# Reading side-chain swaps in a nanobody against a PilZ domain protein

Target, a bacterial PilZ domain-containing protein: MASESADIDRRGQKRYIMREGTYAFLRPPSNKIGQIIDISMSGLAFCYFSTNGASRDAQGLDLLVEEGLCLENIPYTTVNDFVLPNEQPFSQITMRRRCIKFGPLSVKHKQHLQQLIERYGCEA

Starting binder, a nanobody: QVQLVESGGGLVQAGGSLRLSCAASGYTFRGYMIGWFRQAPGKEREGVAAMFGDIPFTLYADSVKGRFTISRDKGKNTVYLQMDSLKPEDTATYYCAAFNARHVPGNRFHWGQGTQVTVSS

In silico complex, binder last:
């Protein structure tokens, strides 16, 4: 039984690995942007660069593609945030992985999220 | 597989400028987070500047803000680090790295061999 993945799977939400070109943006005051790793209808994980430790939570989350904004101001809570391990240690700019759970989604959010997953998602 | 080759290092007097280049082969920088890192003898390797290969977003360590600029050439798989107002404490081996978080652990980072920058007073 896996922790984070099992919650997504056991809640009936299929998890998708995201193709490159998709990003999560934590709205002000955080102002952090990162590459989406995987996503479901209930949440996502993304990786971001940071210069000052774990990013603070934002009022909302935006999802972006190279062409621009796809979804805006999604409510969320952070489930986990940690420094990605690497073979060579380094400092000053760190790479972190943040796992988030969506808060209540509007009908519009659900529709756009489904479209984003359909266009950029690959089954895990 | 991504291969990274840094160039442009050298000896320069304090206050001077250098431009480092990182040429990639195997894949484009699209879908990667790209960064410059540096390591001085006896010190921990530190991130200096980072960007995404496909959207306009950059990040800098506080110690280099306003002096260093990371950029890329859209027509070439090349990332640059323009280093202005250089200080002796910028002396280090500079490494280019490409990061893709979707890769398995142990294969997320691709590092170049490094280029030496020496800033004399």
């Amino acid at each position: 039984m896996a922790s984070e993945s099992a919650d997504i799977d056991r809640r009936g939400q299929k998890r998708y690995i995201m193709r490159e070109g998709t990003y999560a943006f934590l709205r002000p005051p955080s102002n952090k942007i990162g590459q989406i790793i995987d996503i479901s209808m209930s949440g996502l994980a993304f990786c971001y660069f940071s210069t000052n430790g774990a990013s603070r939570d934002a009022q909302g989350l935006d999802l972006l593609v190279e062409e621009g904004l796809c979804l805006e101001n999604i409510p969320y809570t952070t489930v986990n945030d940690f420094v990605l391990p690497n073979e060579q240690p380094f400092s000053q700019i760190t790479m972190r992985r943040r796992c988030i759970k969506f808060g209540p989604l509007s009908v519009k959010h659900k529709q756009h999220l489904q479209q984003l997953i359909e266009r950029y998602g690959c089954e895990a | 597989q991504v291969q990274l080759v840094e160039s442009g290092g050298g000896l320069v007097q304090a206050g001077g400028s250098l431009r480092l280049s990182c040429a990639a082969s195997g894949y484009t920088f699209r879908g990667y987070m790209i960064g410059w890192f540096r390591q001085a003898p006896g010190k921990e390797r530190e991130g200096v500047a980072a960007m995404f290969g496909d959207i306009p977003f950059t990040l800098y360590a506080d110690s280099v803000k306003g002096r260093f600029t990371i950029s890329r050439d859209k027509g070439k798989n090349t990332v640059y680090l323009q280093m202005d107002s250089l200080k002796p404490e910028d002396t280090a081996t500079y490494y280019c790295a490409a990061f893709n978080a979707r890769h398995v652990p142990g294969n997320r980072f691709h590092w170049g061999q490094g280029t030496q920058v020496t800033v004399s007073s």

The target site includes strand residues Tyr23, Ile33, Gln35, Ile37, Phe49 and Met95, with loops around Glu20, Glu66 and Phe90. The nanobody meets it with both CDR loops and framework. Its numbering is sequential rather than an antibody scheme.

Every structure and binding verdict here comes from prediction, not measurement. Each variant is made from the running best and compared with it.

## Phe52Ser/Arg102Thr

Q: What happens when small hydroxyl side chains replace two large ones?

A: The variant ranks about the same, so the starting design stays. In CDR2, Ser52 trades phenylalanine's packing on target Tyr23, Ile33 and Gly34 for a hydrogen bond to Tyr23. In CDR3, Thr102 loses arginine's salt bridge to target Glu20 and only grazes that region. Either swap could mask the other's effect.

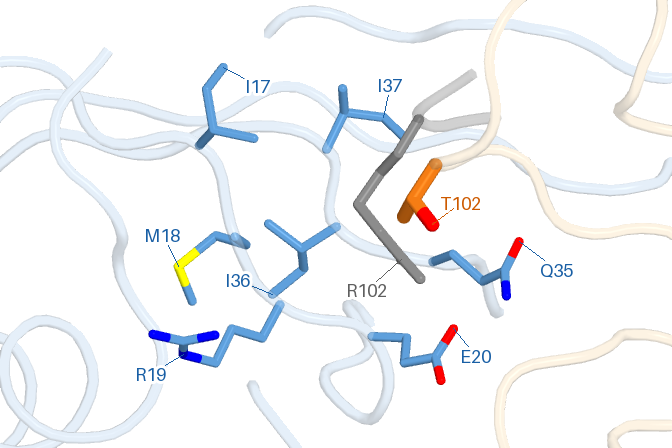
Arg102Thr near target Met18, Glu20 and Ile37, with the old side chain gray, the new one orange and target residues blue. Each close-up shows one of several predicted models, with close polar atoms joined by dashes; the description keeps to bonds found in a majority of the models.

## Gly31Tyr/Asp54Leu

Q: How do a ring in CDR1 and a leucine in CDR2 fare?

A: Together they are predicted to boost binding, giving a new running best. Tyr31 keeps the backbone hydrogen bond to target Gln35 and adds packing on Glu20 and Gly21. Leu54 gives up aspartate's hydrogen bond to target Tyr23 but packs against that ring and Glu66. Burying more surface may help, as may removing an acid near Glu66.

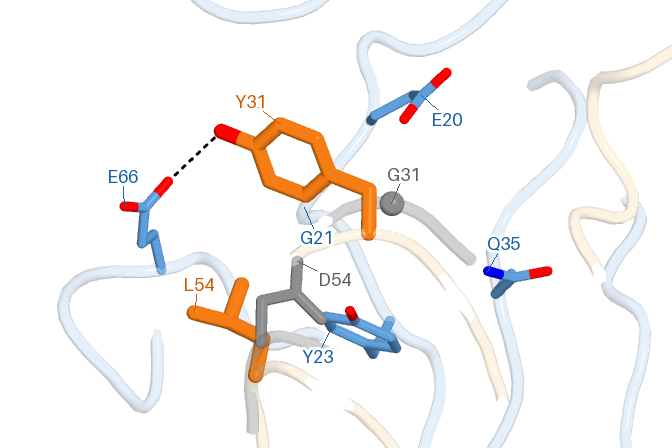
Gly31Tyr/Asp54Leu with target Glu20, Gly21, Tyr23, Gln35 and Glu66.

## Arg102Val/Phe109Tyr

Q: What comes of shortening one CDR3 residue and adding a hydroxyl to another?

A: This variant is a poorer predicted binder. Val102 rests on target Glu20, without arginine's hydrogen bond to the Met18 backbone. Tyr109 packs on target Phe49, whereas phenylalanine lies against Phe90 and Met95. A hydroxyl may suit that nonpolar patch badly, but either swap could be responsible.

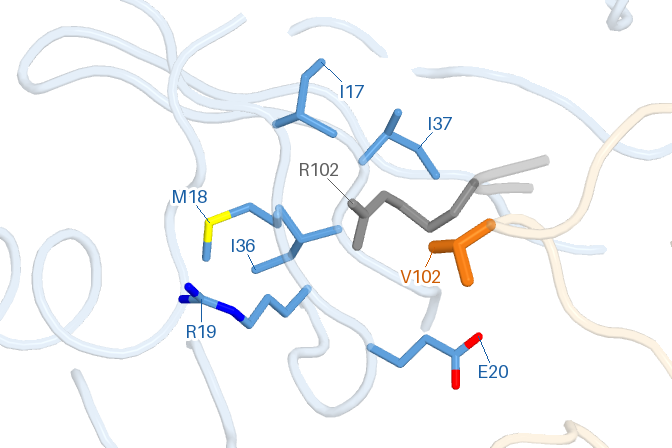
Arg102Val beside target Met18, Glu20 and Ile37.

## Tyr32Asp/Ala101Ser

Q: What do an acid in CDR1 and a serine in CDR3 do?

A: The pair ranks far worse, and no reliable pose emerges. In the running best, Tyr32 only brushes target Gln35, while Ala101 hydrogen-bonds to it through the backbone and packs on Cys47. Added polarity may be costly here, or the tyrosine may support its loop; neither idea can be checked without a pose.

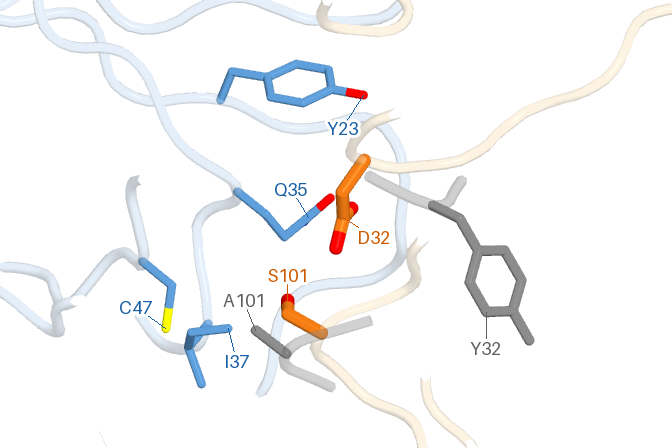
Tyr32Asp/Ala101Ser with target Tyr23, Gln35, Ile37 and Cys47.

## Phe52Gly/Ala101Tyr

Q: What if CDR2 loses a ring and CDR3 gains one?

A: Binding is predicted to be far weaker, with no dependable placement on the target. Glycine removes the side chain that packs on target Tyr23 and Ile33, and tyrosine may crowd alanine's spot beside Cys47. Their effects cannot be separated.

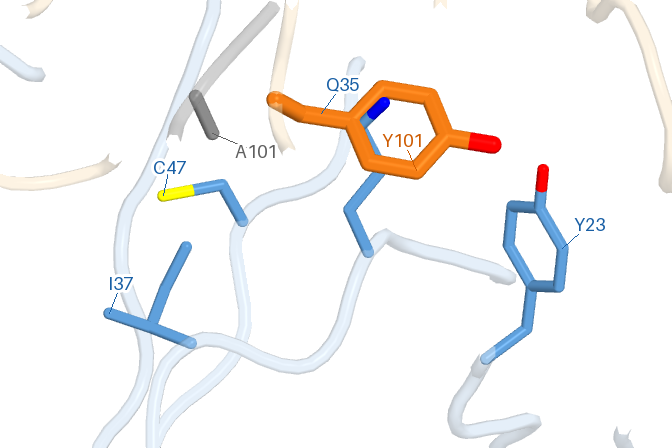
Ala101Tyr, laid onto the earlier design's pose, with target Tyr23, Gln35, Ile37 and Cys47.

## Met33Leu

Q: How does leucine compare with methionine in CDR1?

A: The swap is computed to be unfavorable. Both side chains pack on target Phe49, but binder framework residues Arg45 and Gly47 lose their backbone hydrogen bonds to target Ser91. Branched leucine may seat the nanobody differently from slender, flexible methionine.

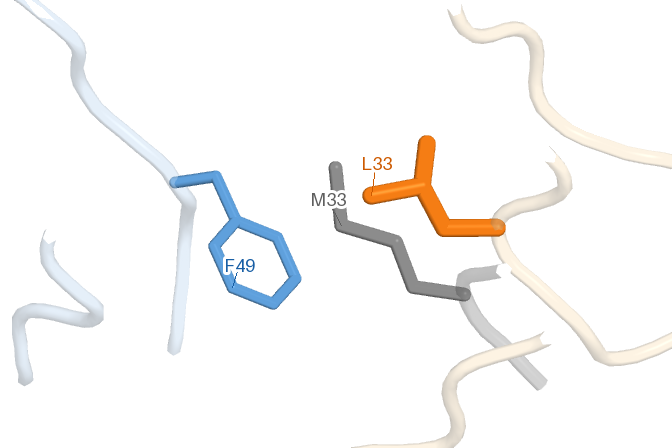
Met33Leu against target Phe49.

## Phe57Val/Arg102Tyr

Q: What follows from valine in CDR2 and tyrosine in CDR3?

A: The variant ranks worse. Val57 still touches target Ile33, with a smaller side chain. Tyr102 spreads over target Arg19, Glu20, Gln35, Ile36 and Ile37, hydrogen-bonding to the backbone of Ile36 instead of Met18. These broader contacts do not explain the decline; losing the ring at 57 or the charge at 102 might.

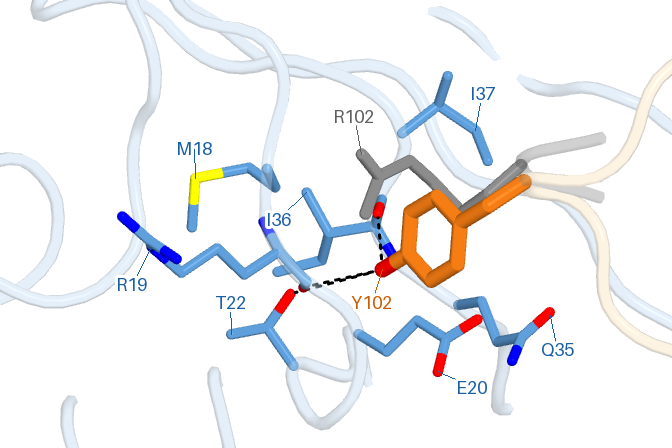
Arg102Tyr among target Met18, Arg19, Glu20, Gln35, Ile36 and Ile37.

## Ile34Val

Q: What is the effect of trimming this CDR1 residue by one carbon?

A: It is predicted to diminish binding. Neither side chain touches the target consistently, so contacts offer no explanation. This position usually faces a nanobody's core, where isoleucine may brace the loop.

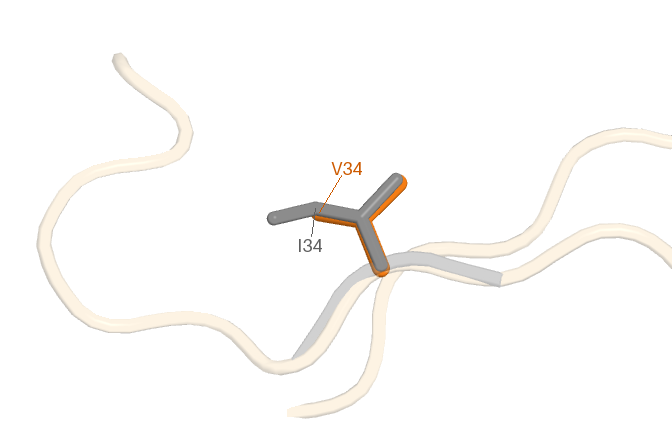
Ile34Val, with no target residue close enough to draw.

## Tyr31Arg/Phe99Tyr

Q: How do a positive charge in CDR1 and a hydroxyl in CDR3 perform?

A: The result is a poorer predicted binder. Arg31 forms a salt bridge with target Glu66 and keeps the Glu20 and Gln35 contacts, but no longer covers Gly21. Tyr99 packs on target Phe49 and Met95, as phenylalanine does. The salt bridge may not repay the lost ring, or the hydroxyl may be costly to bury.

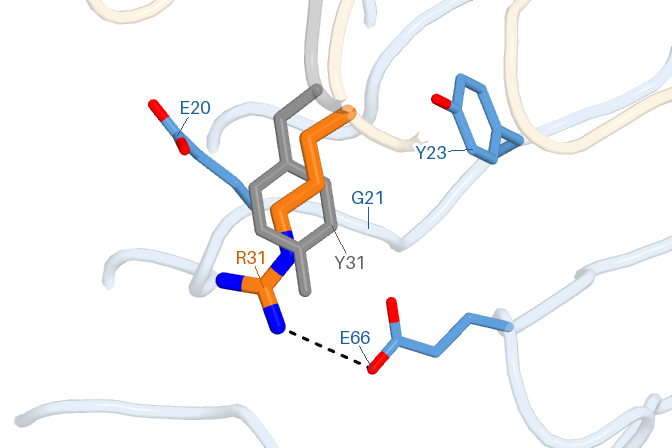
Tyr31Arg with target Glu20, Gly21, Tyr23 and Glu66.

## Tyr31Phe/Tyr32Asp

Q: What happens when these neighboring CDR1 tyrosines are replaced?

A: The variant ranks far worse and yields no trustworthy pose. Position 31 keeps a ring of the kind that packs on target Glu20 and Gly21, while position 32, near target Gln35, becomes acidic. Both variants with Asp32 lack a reliable pose, which casts suspicion on it, though it is never tested alone.

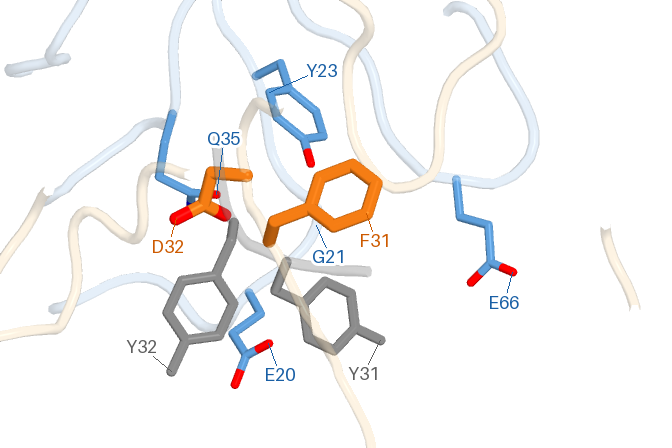
Tyr31Phe/Tyr32Asp with target Glu20, Gly21, Tyr23, Gln35 and Glu66.

## Phe52Val

Q: How does valine serve at this CDR2 position?

A: The variant is predicted to bind more tightly and becomes the running best. Val52 keeps the packing on target Tyr23 and lets go of Ile33. Binder Tyr31 gains a backbone hydrogen bond to target Tyr23 and packing on Glu66, and binder Met33 reaches target Gly34. Meanwhile, binder Arg30 loses its salt bridge to target Glu66, and binder Leu54 leaves Tyr23 and Glu66. A compact nonpolar side chain may let CDR1 settle closer.

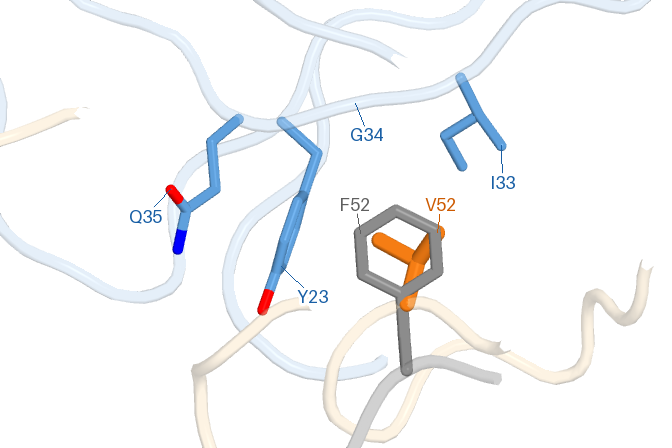
Phe52Val beside target Tyr23, Ile33, Gly34 and Gln35.

## Met33Tyr/His103Arg

Q: What do larger side chains at these CDR1 and CDR3 positions bring?

A: The combination is computed to be strongly unfavorable. Tyr33 retains most of methionine's packing, including target Phe49 and Met95, and hydrogen-bonds to the backbones of Gln35 and Cys47. Arg103 finds no lasting partner, where histidine grazes target Glu20. The contacts do not account for so large a drop, though the ring might strain the fit.

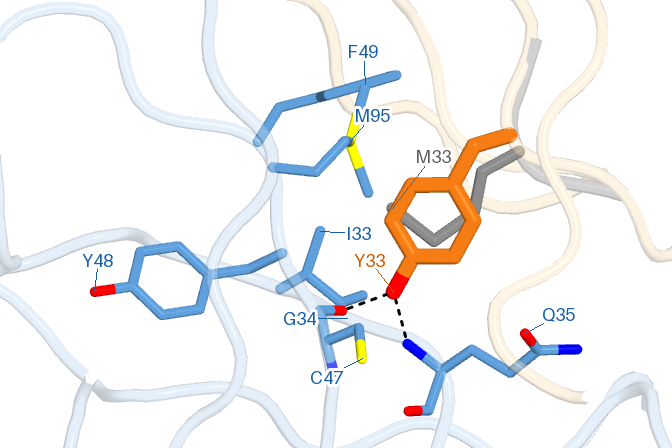
Met33Tyr among target Gly34, Gln35, Cys47, Tyr48, Phe49 and Met95.

## Ala101Phe

Q: What does a phenyl ring do at this CDR3 position?

A: Predicted binding is greatly diminished. Phe101 keeps alanine's contacts with target Gln35 and Cys47 and extends to Phe49, Leu84 and Met95. However, binder Met33 loses target Gly34 and Met95, and binder Tyr31 loses its backbone hydrogen bond to target Tyr23. The ring seems to gain its contacts at CDR1's expense.

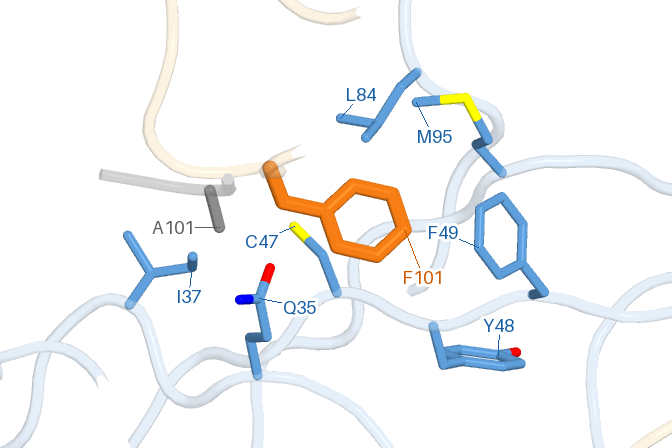
Ala101Phe with target Gln35, Cys47, Phe49, Leu84 and Met95.

## Phe109Asn

Q: How does a small amide compare with this CDR3 ring?

A: It ranks far worse. Phe109 packs on target Phe49, Asn86, Phe90 and Met95, whereas Asn109 just skims Asn86 and Glu87. Binder Leu59 also loses target Ser50 and Thr51. The ring probably anchors the nanobody on this largely hydrophobic patch.

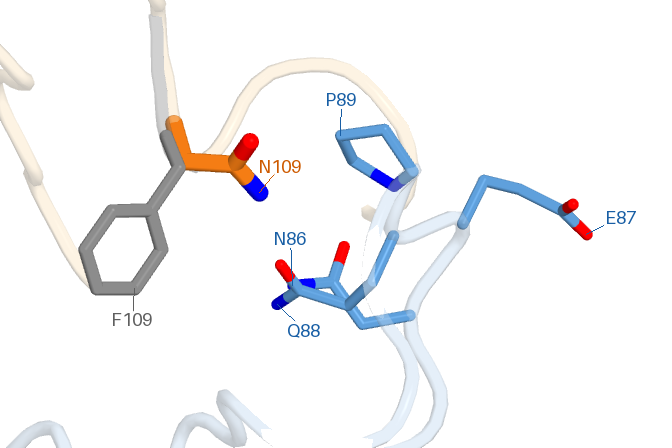
Phe109Asn near target Asn86, Glu87, Gln88 and Pro89, with the old binder laid onto the new pose.

## Arg102Lys/Arg108Trp

Q: What results from replacing these two CDR3 arginines?

A: The variant is a better predicted binder and becomes the running best. Lys102 only brushes target Met18, Arg19 and Glu20, where arginine packs on Arg19. Arg108 sits near the like charge of target Arg97; Trp108 instead packs on target Leu84 and Asn86 and hydrogen-bonds to Pro85's backbone and, through its own backbone, to Asn86. Binder Gly106 gains a backbone hydrogen bond with target Glu87, although binder Tyr31 loses its Glu20 and Gln35 contacts. Relieved repulsion and new packing plausibly explain the gain, but neither swap is tested alone.

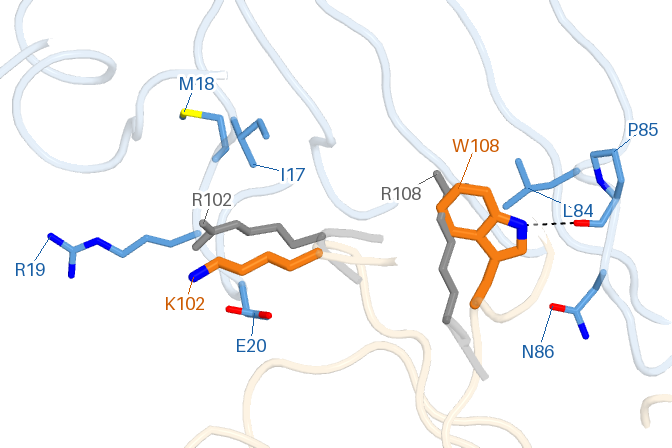
Arg102Lys/Arg108Trp with target Met18, Arg19, Glu20, Leu84, Pro85 and Asn86.

## The resulting design

The overall best carries Gly31Tyr/Phe52Val/Asp54Leu/Arg102Lys/Arg108Trp. It ranks far better than the start, and its interface is predicted with confidence.

Its sequence: QVQLVESGGGLVQAGGSLRLSCAASGYTFRYYMIGWFRQAPGKEREGVAAMVGLIPFTLYADSVKGRFTISRDKGKNTVYLQMDSLKPEDTATYYCAAFNAKHVPGNWFHWGQGTQVTVSS

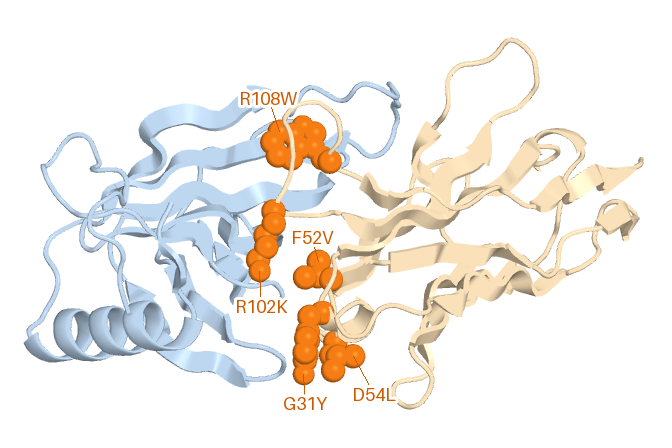
The final complex, with the target pale blue, the binder pale orange and side chains that differ from the start as orange spheres.

## What this target wants

The predictions favor nonpolar cover for target Phe49, Phe90 and Met95, supplied by flexible Met33 and aromatic Phe99 and Phe109 on the binder. Framework Phe37 and Trp111 also meet target Phe90, while binder Arg45 and Gly47 pair with the backbone of target Ser91.

Around target Tyr23, they favor compact Val52, with binder Ile55 and Phe57 covering target Ile33. Binder position 101, beside target Ile37, does best as alanine. Binder Tyr31 with Leu54, near target Glu66 and Glu67, is favored as a pair, as is Lys102 with Trp108, whose ring lies along the target's Leu84 loop.

In the binder, the predictions argue against bulk at 101, leucine at 33, a small polar residue at 109, trimming Ile34 and, less certainly, an acid at 32. Extra contacts or a new salt bridge do not by themselves ensure better predicted binding.